# Designing a nanobody against a Raineyella protein

The target is a protein-tyrosine-phosphatase-like N-terminal domain-containing protein from Raineyella, possibly just one domain of it.

Target sequence: MDAERDRLISQIVRELTPGYRGVFDPDQIATVVNDAWDLLEHHSTINSYLPNLVTRRAREQLAALTAV

Starting nanobody: EVQLVESGGGLVQPGGSLRLSCAASGVTSDYTTMGWFRQAPGKGREFVATHSLIGGKSRTNYADSVKGRFTISRDNAGNSVYLQMNSLRAEDTAVYYCLFLKIILDPSLEPKAYWGQGTQVTVSS

Folding the sequences together gives this model.
Amino acid sequence: MDAERDRLISQIVRELTPGYRGVFDPDQIATVVNDAWDLLEHHSTINSYLPNLVTRRAREQLAALTAV
Amino acid sequence: EVQLVESGGGLVQPGGSLRLSCAASGVTSDYTTMGWFRQAPGKGREFVATHSLIGGKSRTNYADSVKGRFTISRDNAGNSVYLQMNSLRAEDTAVYYCLFLKIILDPSLEPKAYWGQGTQVTVSS
Repeated sequence: MDAERDRLISQIVRELTPGYRGVFDPDQIATVVNDAWDLLEHHSTINSYLPNLVTRRAREQLAALTAV
Repeated sequence: EVQLVESGGGLVQPGGSLRLSCAASGVTSDYTTMGWFRQAPGKGREFVATHSLIGGKSRTNYADSVKGRFTISRDNAGNSVYLQMNSLRAEDTAVYYCLFLKIILDPSLEPKAYWGQGTQVTVSS
């Protein structure tokens, strides 16, 4: 169901974007969120609430990209 | 441990082209993002382009400032990433850093980013 995924991903991107103004644009955040979704959906048999898990993983990936 | 070797920087005139290369060693993950960030004098590190590989899917993304001019690609083995930079402008002048983001499947382990030492790109007439 690509439409439901697209809607939820858009919500997650909107939630994350203010914290990365000037560092990542929304398209870059969307890429990280979609990557996190693909990762977790690939192994999602253990979890029933995917959007919250995707949001947490995307935050971790974005944090790793800003660490020095 | 992951090690990154960058090459391809240099001095070019506006409108010119360069191709950056980055080879990763010590890579053992099927879930990786490679790419490029850059840092101009007096500015913070800026996203340029990424290529992610997650479970056989690939995804690219570009900063708005480079879309249509830069192209990121990755070799078949996935250990090297390239940035073809065309129509270069003075504002592209920066040190370009190779990124390798190791994505750990285990959700209790955090992803880890590795950075190259940087290669200088200077666009000047």

The site is mostly helical. On the target, acidic D35 and D38 lie beside hydrophobic L39 and L40, while another stretch presents L53, R56, R57, E60, Q61 and L65. Residues are numbered sequentially along each chain, with no antibody scheme.

All structures and binding changes here are computed, not measured. Each variant makes its swaps in the incumbent, the best design so far, and is compared with it.

## 1. I54V/P107L

Problem: Is I54V/P107L worth making in the binder?

Solution: Not for binding; no real change is expected. In CDR2, the smaller V54 still rests against target D35, D38 and L39. In CDR3, P107 only grazes target R57, whereas leucine reaches target L40 and L53 and makes backbone hydrogen bonds to R56 and R57. Binder I103 and D106 each lose a contact, perhaps offsetting this. The incumbent stays.

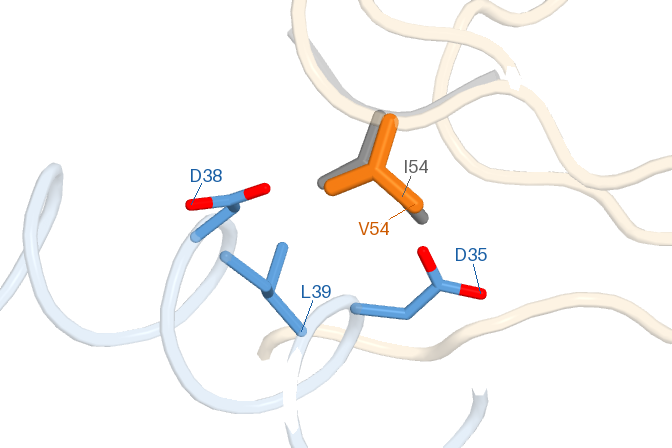
I54V beside target D35, D38 and L39, with the old side chain gray, the new one orange and target residues blue. Only one of the repeated predictions is pictured each time, with dashes for its possible hydrogen bonds; the text follows the consensus of the predictions, so the two can differ.

## 2. D106W/L109E

Problem: Does D106W/L109E favour or disfavour binding?

Solution: It is predicted to disfavour binding. In CDR3, tryptophan covers target L40, L53 and R56 but gives up the backbone hydrogen bond from D106 to target R57. Position 109 hardly meets the target with either side chain. The added hydrophobic contact evidently does not ensure a gain, and both swaps are dropped.

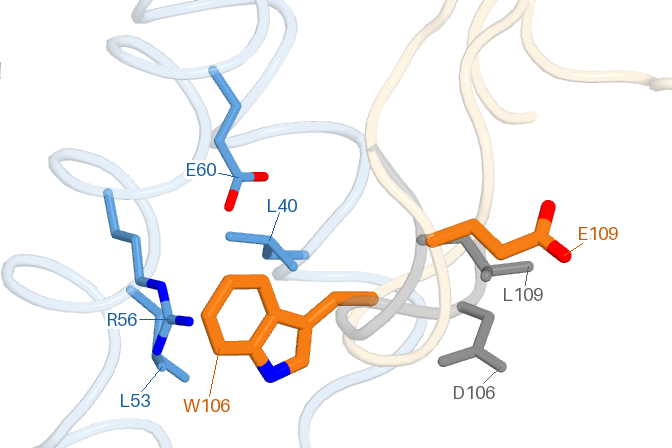
D106W/L109E with target L40, L53, R56 and E60.

## 3. I104P/L105I

Problem: Does I104P/L105I hurt or help?

Solution: It helps, by prediction, and becomes the incumbent. P104 keeps the backbone hydrogen bond to target R57. I105 retains target H43 but leaves L39, and binder P111 now touches target R57. Proline and branched isoleucine both restrict the backbone, so they may steady CDR3, though their effects cannot be separated.

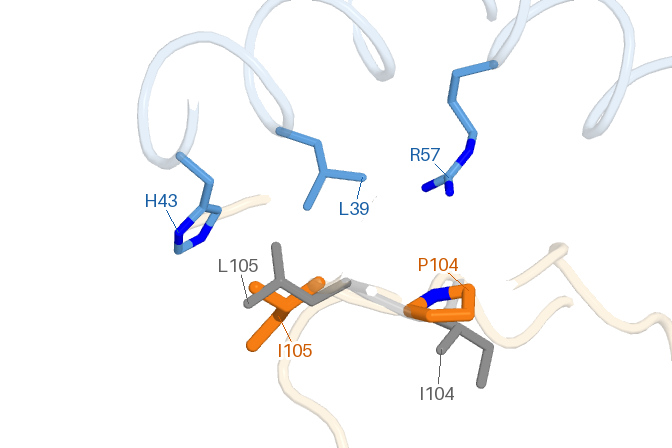
I104P/L105I with target L39, H43 and R57.

## 4. S52R/K57N

Problem: What is the net effect of S52R/K57N?

Solution: A large predicted loss. In the incumbent's CDR2, S52 hydrogen-bonds to target D35 and K57 forms a salt bridge with target D38. The variant cannot be placed reliably, so its contacts are unknown. Arginine may be too bulky for the serine's space, and asparagine has no charge to pair with D38.

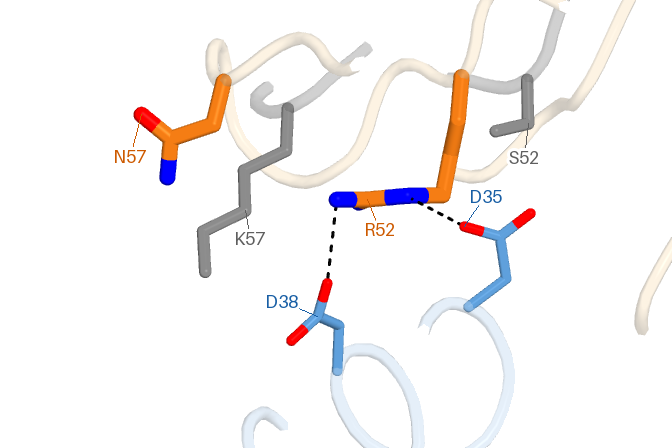
S52R/K57N with target D35 and D38.

## 5. S52T/D106E

Problem: How is binding affected by S52T/D106E?

Solution: Negatively, the model predicts. T52 keeps the hydrogen bond to target D35 and also presses against it. E106 makes a backbone hydrogen bond to target R57, which D106 only brushes in this incumbent. These contacts do not explain the decline.

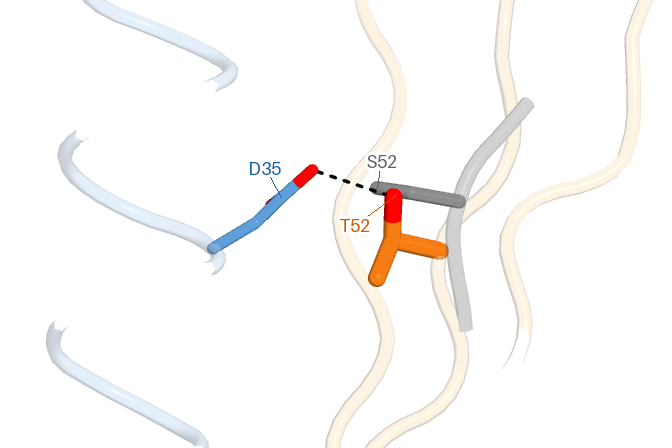
S52T beside target D35.

## 6. I54K/R59H

Problem: Is I54K/R59H worth adopting?

Solution: Probably not; binding is predicted to fall sharply. In CDR2, R59 normally lies along target T31 and N34 and bridges both D35 and D38, despite the nearby positive charge of target R5. Shorter, mostly neutral histidine is unlikely to do the same, and K54 puts a charge where isoleucine meets target L39. No dependable pose emerges to check either idea.

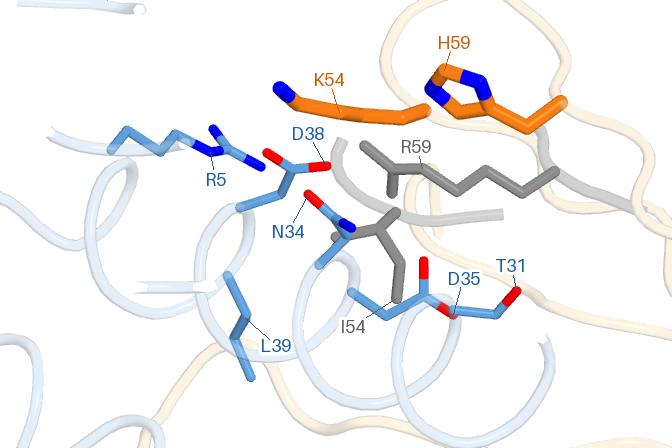
I54K/R59H with target R5, T31, N34, D35, D38 and L39.

## 7. P104Y/P111L

Problem: Does P104Y/P111L favour or disfavour binding?

Solution: It strongly disfavours predicted binding. The incumbent's P104 has a backbone hydrogen bond to target R57, and P111 sits against target R57, E60 and Q61. The variant finds no convincing placement. Replacing both prolines with larger residues may disturb the shape of CDR3.

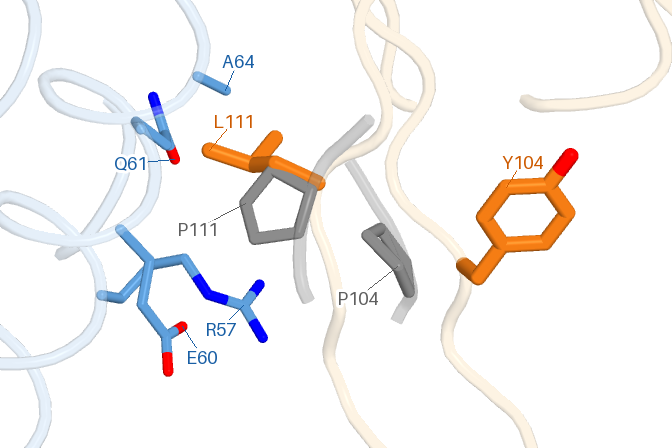
P104Y/P111L laid onto the earlier design's pose, with target R57, E60, Q61 and A64.

## 8. Y31N/E110L

Problem: Does Y31N/E110L hurt or help?

Solution: It is predicted to help, and this variant takes over as incumbent. In CDR1, N31 touches target L39 just as tyrosine does. In CDR3, E110 holds a negative charge near target E60, whereas leucine rests against that residue. Relieving the repulsion is a plausible cause, though neither swap is tested alone. Binder I103 also gains target R57, while L101 loses target Q61.

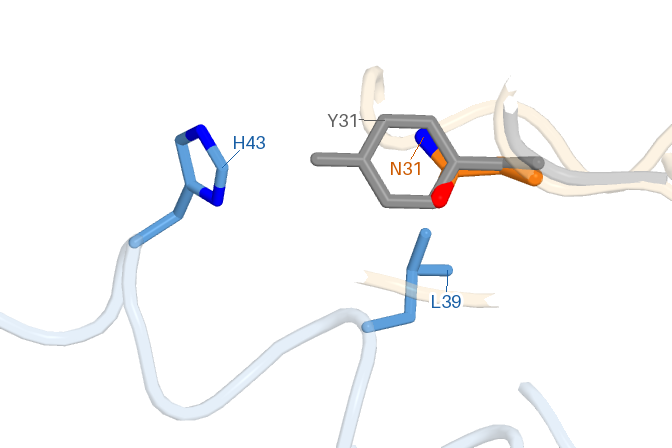
Y31N with target L39 and H43.

## 9. R59K/L109I

Problem: What is the net effect of R59K/L109I?

Solution: A large loss in computed binding. Lysine keeps the salt bridge to target D38 but loses D35, T31 and N34. Framework N61 also loses its hydrogen bonds to target D27 and T31, while I109 preserves a backbone bond to target R57. Positive charge alone seems a poor substitute for arginine's broad, forked tip.

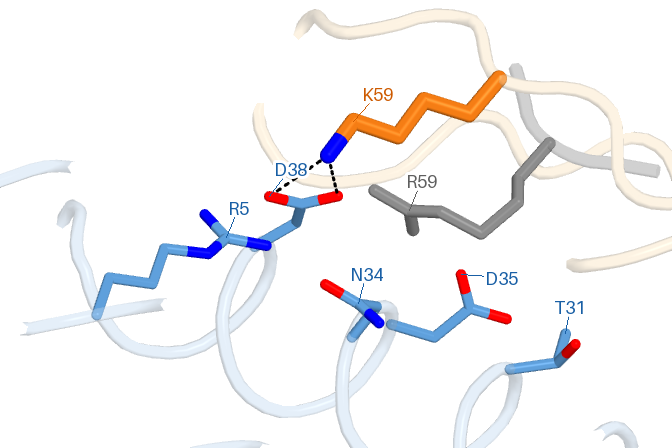
R59K with target R5, T31, N34, D35 and D38.

## 10. P104L/P111M

Problem: How is binding affected by P104L/P111M?

Solution: It is expected to weaken. Both new residues keep the prolines' contacts, but their neighbours suffer: binder I103 trades target R57 for L39, L109 loses its backbone bond to target R57, and L110 leaves target E60. This suggests that one or both prolines position the rest of the loop.

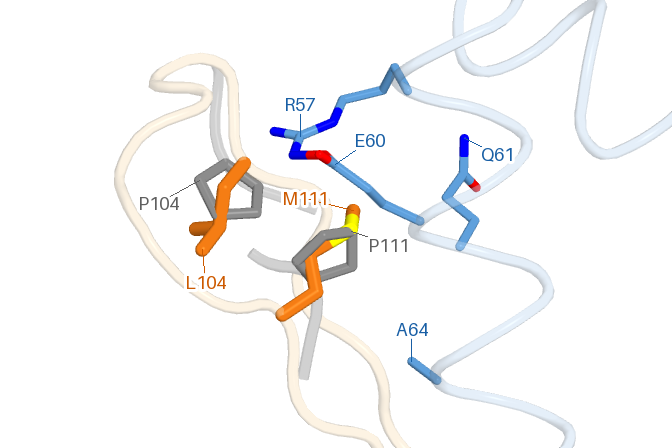
P104L/P111M with target R57, E60, Q61 and A64.

## 11. R59Q/L109S

Problem: Is R59Q/L109S worth making?

Solution: Probably not; weaker binding is predicted. Glutamine offers one hydrogen bond to target D35 in place of arginine's two salt bridges and its packing. S109 keeps the backbone bond to target R57. The contacts point to position 59, without explaining why this variant suffers less than the one with lysine.

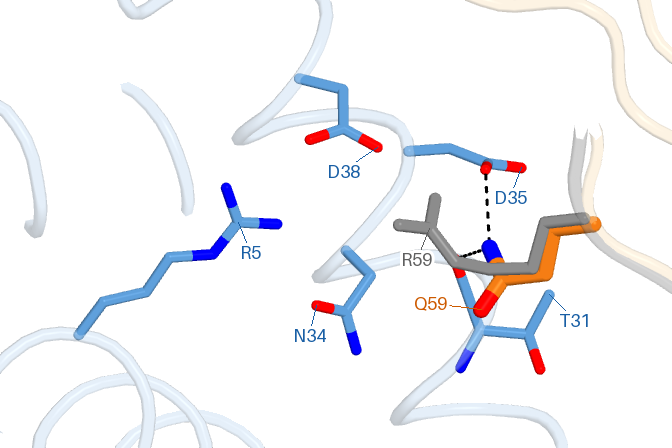
R59Q with target R5, T31, N34, D35 and D38.

## 12. I103Y/I105A

Problem: Does I103Y/I105A favour or disfavour binding?

Solution: It disfavours modelled binding. In CDR3, I103 lies against target R57 and Q61, whereas tyrosine hydrogen-bonds to target D35 and Q61. I105 touches target L39 and H43 in this incumbent, but little alanine holds no lasting contact. The binder shifts, and its R59 loses the salt bridge to target D35. The new polar contacts apparently fail to compensate.

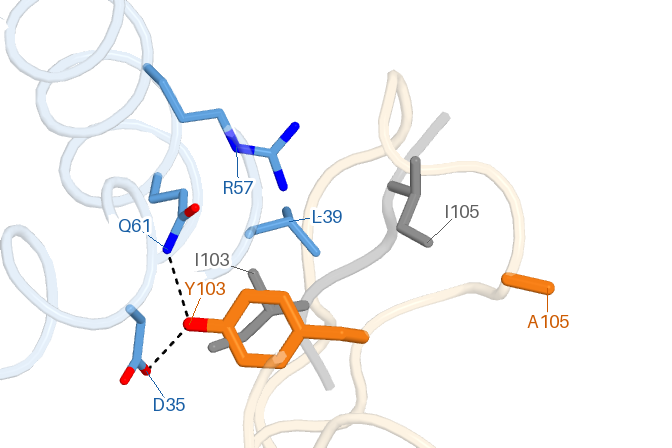
I103Y/I105A, with the old binder laid onto the new pose and target D35, L39, R57 and Q61 drawn.

## 13. I54S/R59N

Problem: Does I54S/R59N hurt or help?

Solution: It hurts, according to the prediction. Both new residues hydrogen-bond to target D35, serine through that residue's backbone. However, S54 gives up target D38 and L39, and N59 forms neither salt bridge. Short polar groups seem to cover too little of this helix.

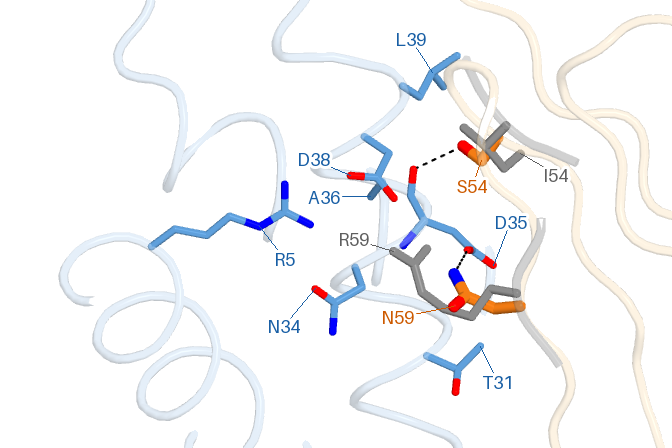
I54S/R59N with target R5, T31, N34, D35, A36, D38 and L39.

## 14. I54V/I105T

Problem: What is the net effect of I54V/I105T?

Solution: Essentially none is predicted, so the incumbent stays. V54 keeps target D35 and L39 but not D38, and T105 keeps L39 but not H43. Binder T50 gains a hydrogen bond to target Q28. Both smaller, branched side chains appear tolerable.

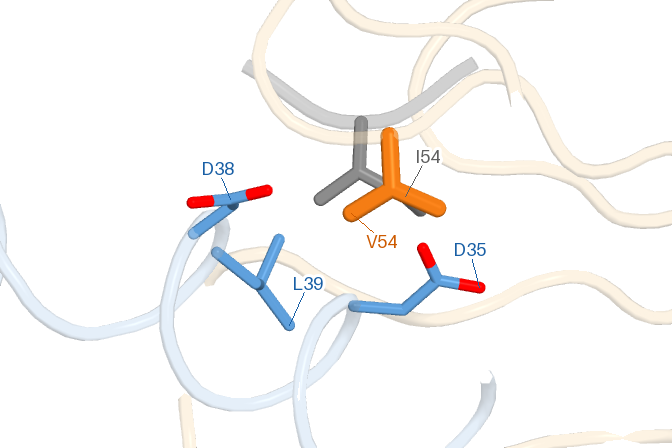
I54V with target D35, D38 and L39.

## 15. I54V/P107L

Problem: How is binding affected by I54V/P107L in the present incumbent?

Solution: Positively, by prediction, and both swaps are carried forward. V54 holds target D35 and L39. Where P107 merely skims the target, leucine meets the hydrophobic L40 and L53 and makes a backbone hydrogen bond to R56. The same pair is neutral in variant 1, but here no neighbouring residue loses a contact. The intervening swaps may let CDR3 accommodate leucine better.

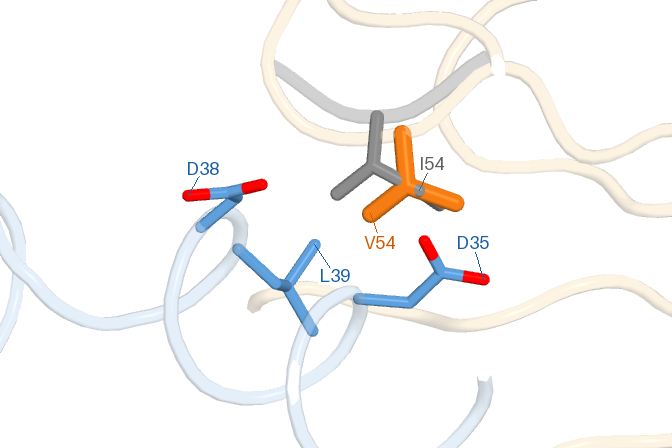
I54V beside target D35, D38 and L39.

## 16. K57R/I103L

Problem: Is K57R/I103L worth adopting?

Solution: Probably not; binding is predicted to fall. Arginine at binder position 57 keeps the salt bridge to target D38 but no longer packs against it. L103 retains target Q61 and loses target R57, so isoleucine's shape may fit better there.

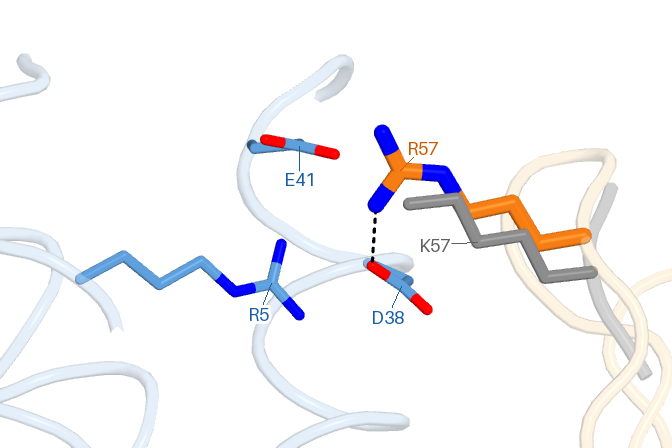
K57R with target R5, D38 and E41.

## 17. G55R/K57R

Problem: Does G55R/K57R favour or disfavour binding?

Solution: Neither, in the prediction. In CDR2, G55 scarcely reaches the target, while R55 lies against target L39 and hydrogen-bonds to its backbone. Binder R57 bridges both target D38 and E41, but framework F47 loses target F24. The extra contacts bring no clear benefit, and the incumbent stays.

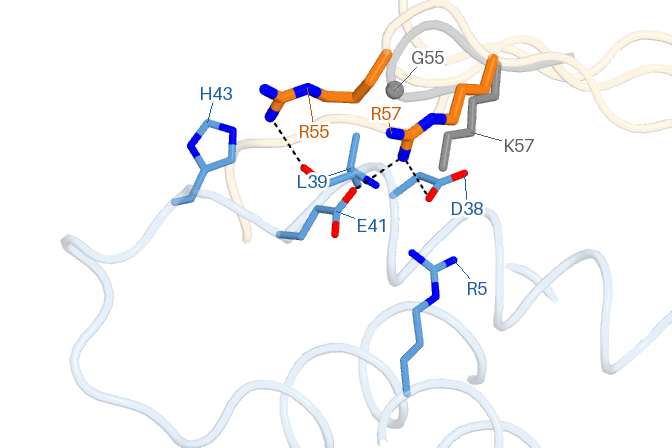
G55R/K57R with target R5, D38, L39, E41 and H43.

## What this target wants

The best design is variant 15, carrying Y31N/I54V/I104P/L105I/P107L/E110L. Its predicted binding is far better than the starting nanobody's, with moderate confidence in the interface.

Final sequence: EVQLVESGGGLVQPGGSLRLSCAASGVTSDNTTMGWFRQAPGKGREFVATHSLVGGKSRTNYADSVKGRFTISRDNAGNSVYLQMNSLRAEDTAVYYCLFLKIPIDLSLLPKAYWGQGTQVTVSS

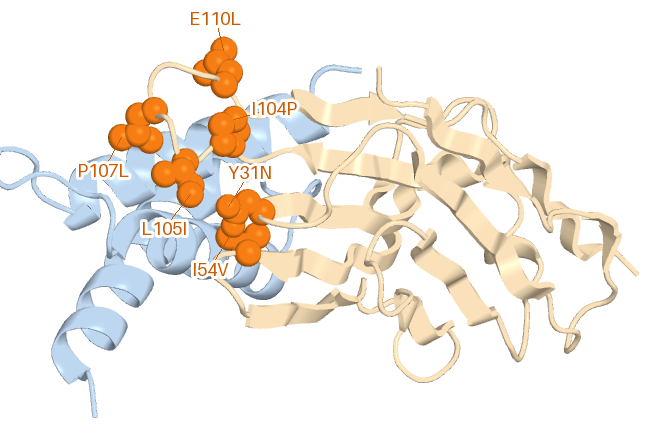
The final complex, with the target pale blue, the binder pale orange and side chains that differ from the start as orange spheres.

Since all swaps come in pairs, individual preferences are inferences. In CDR2, the predictions favour R59 bridging target D35 and D38, a positive side chain at 57, serine at 52, and valine or isoleucine at 54 against target L39.

In CDR3, they favour keeping P104 and P111, isoleucine at 103, and a branched residue at 105. Leucine suits 107, facing target L40 and L53, and 110, beside target E60. Binder F37 and F47 against target F24, and L99 and L101 against target L65, add hydrophobic contacts that no swap tests.

The predictions argue against replacing binder R59, even with lysine, enlarging S52, removing both prolines, or putting a negative charge beside target E60. Every variant altering D106 or L109 also fares worse, and added contacts alone do not ensure a predicted gain.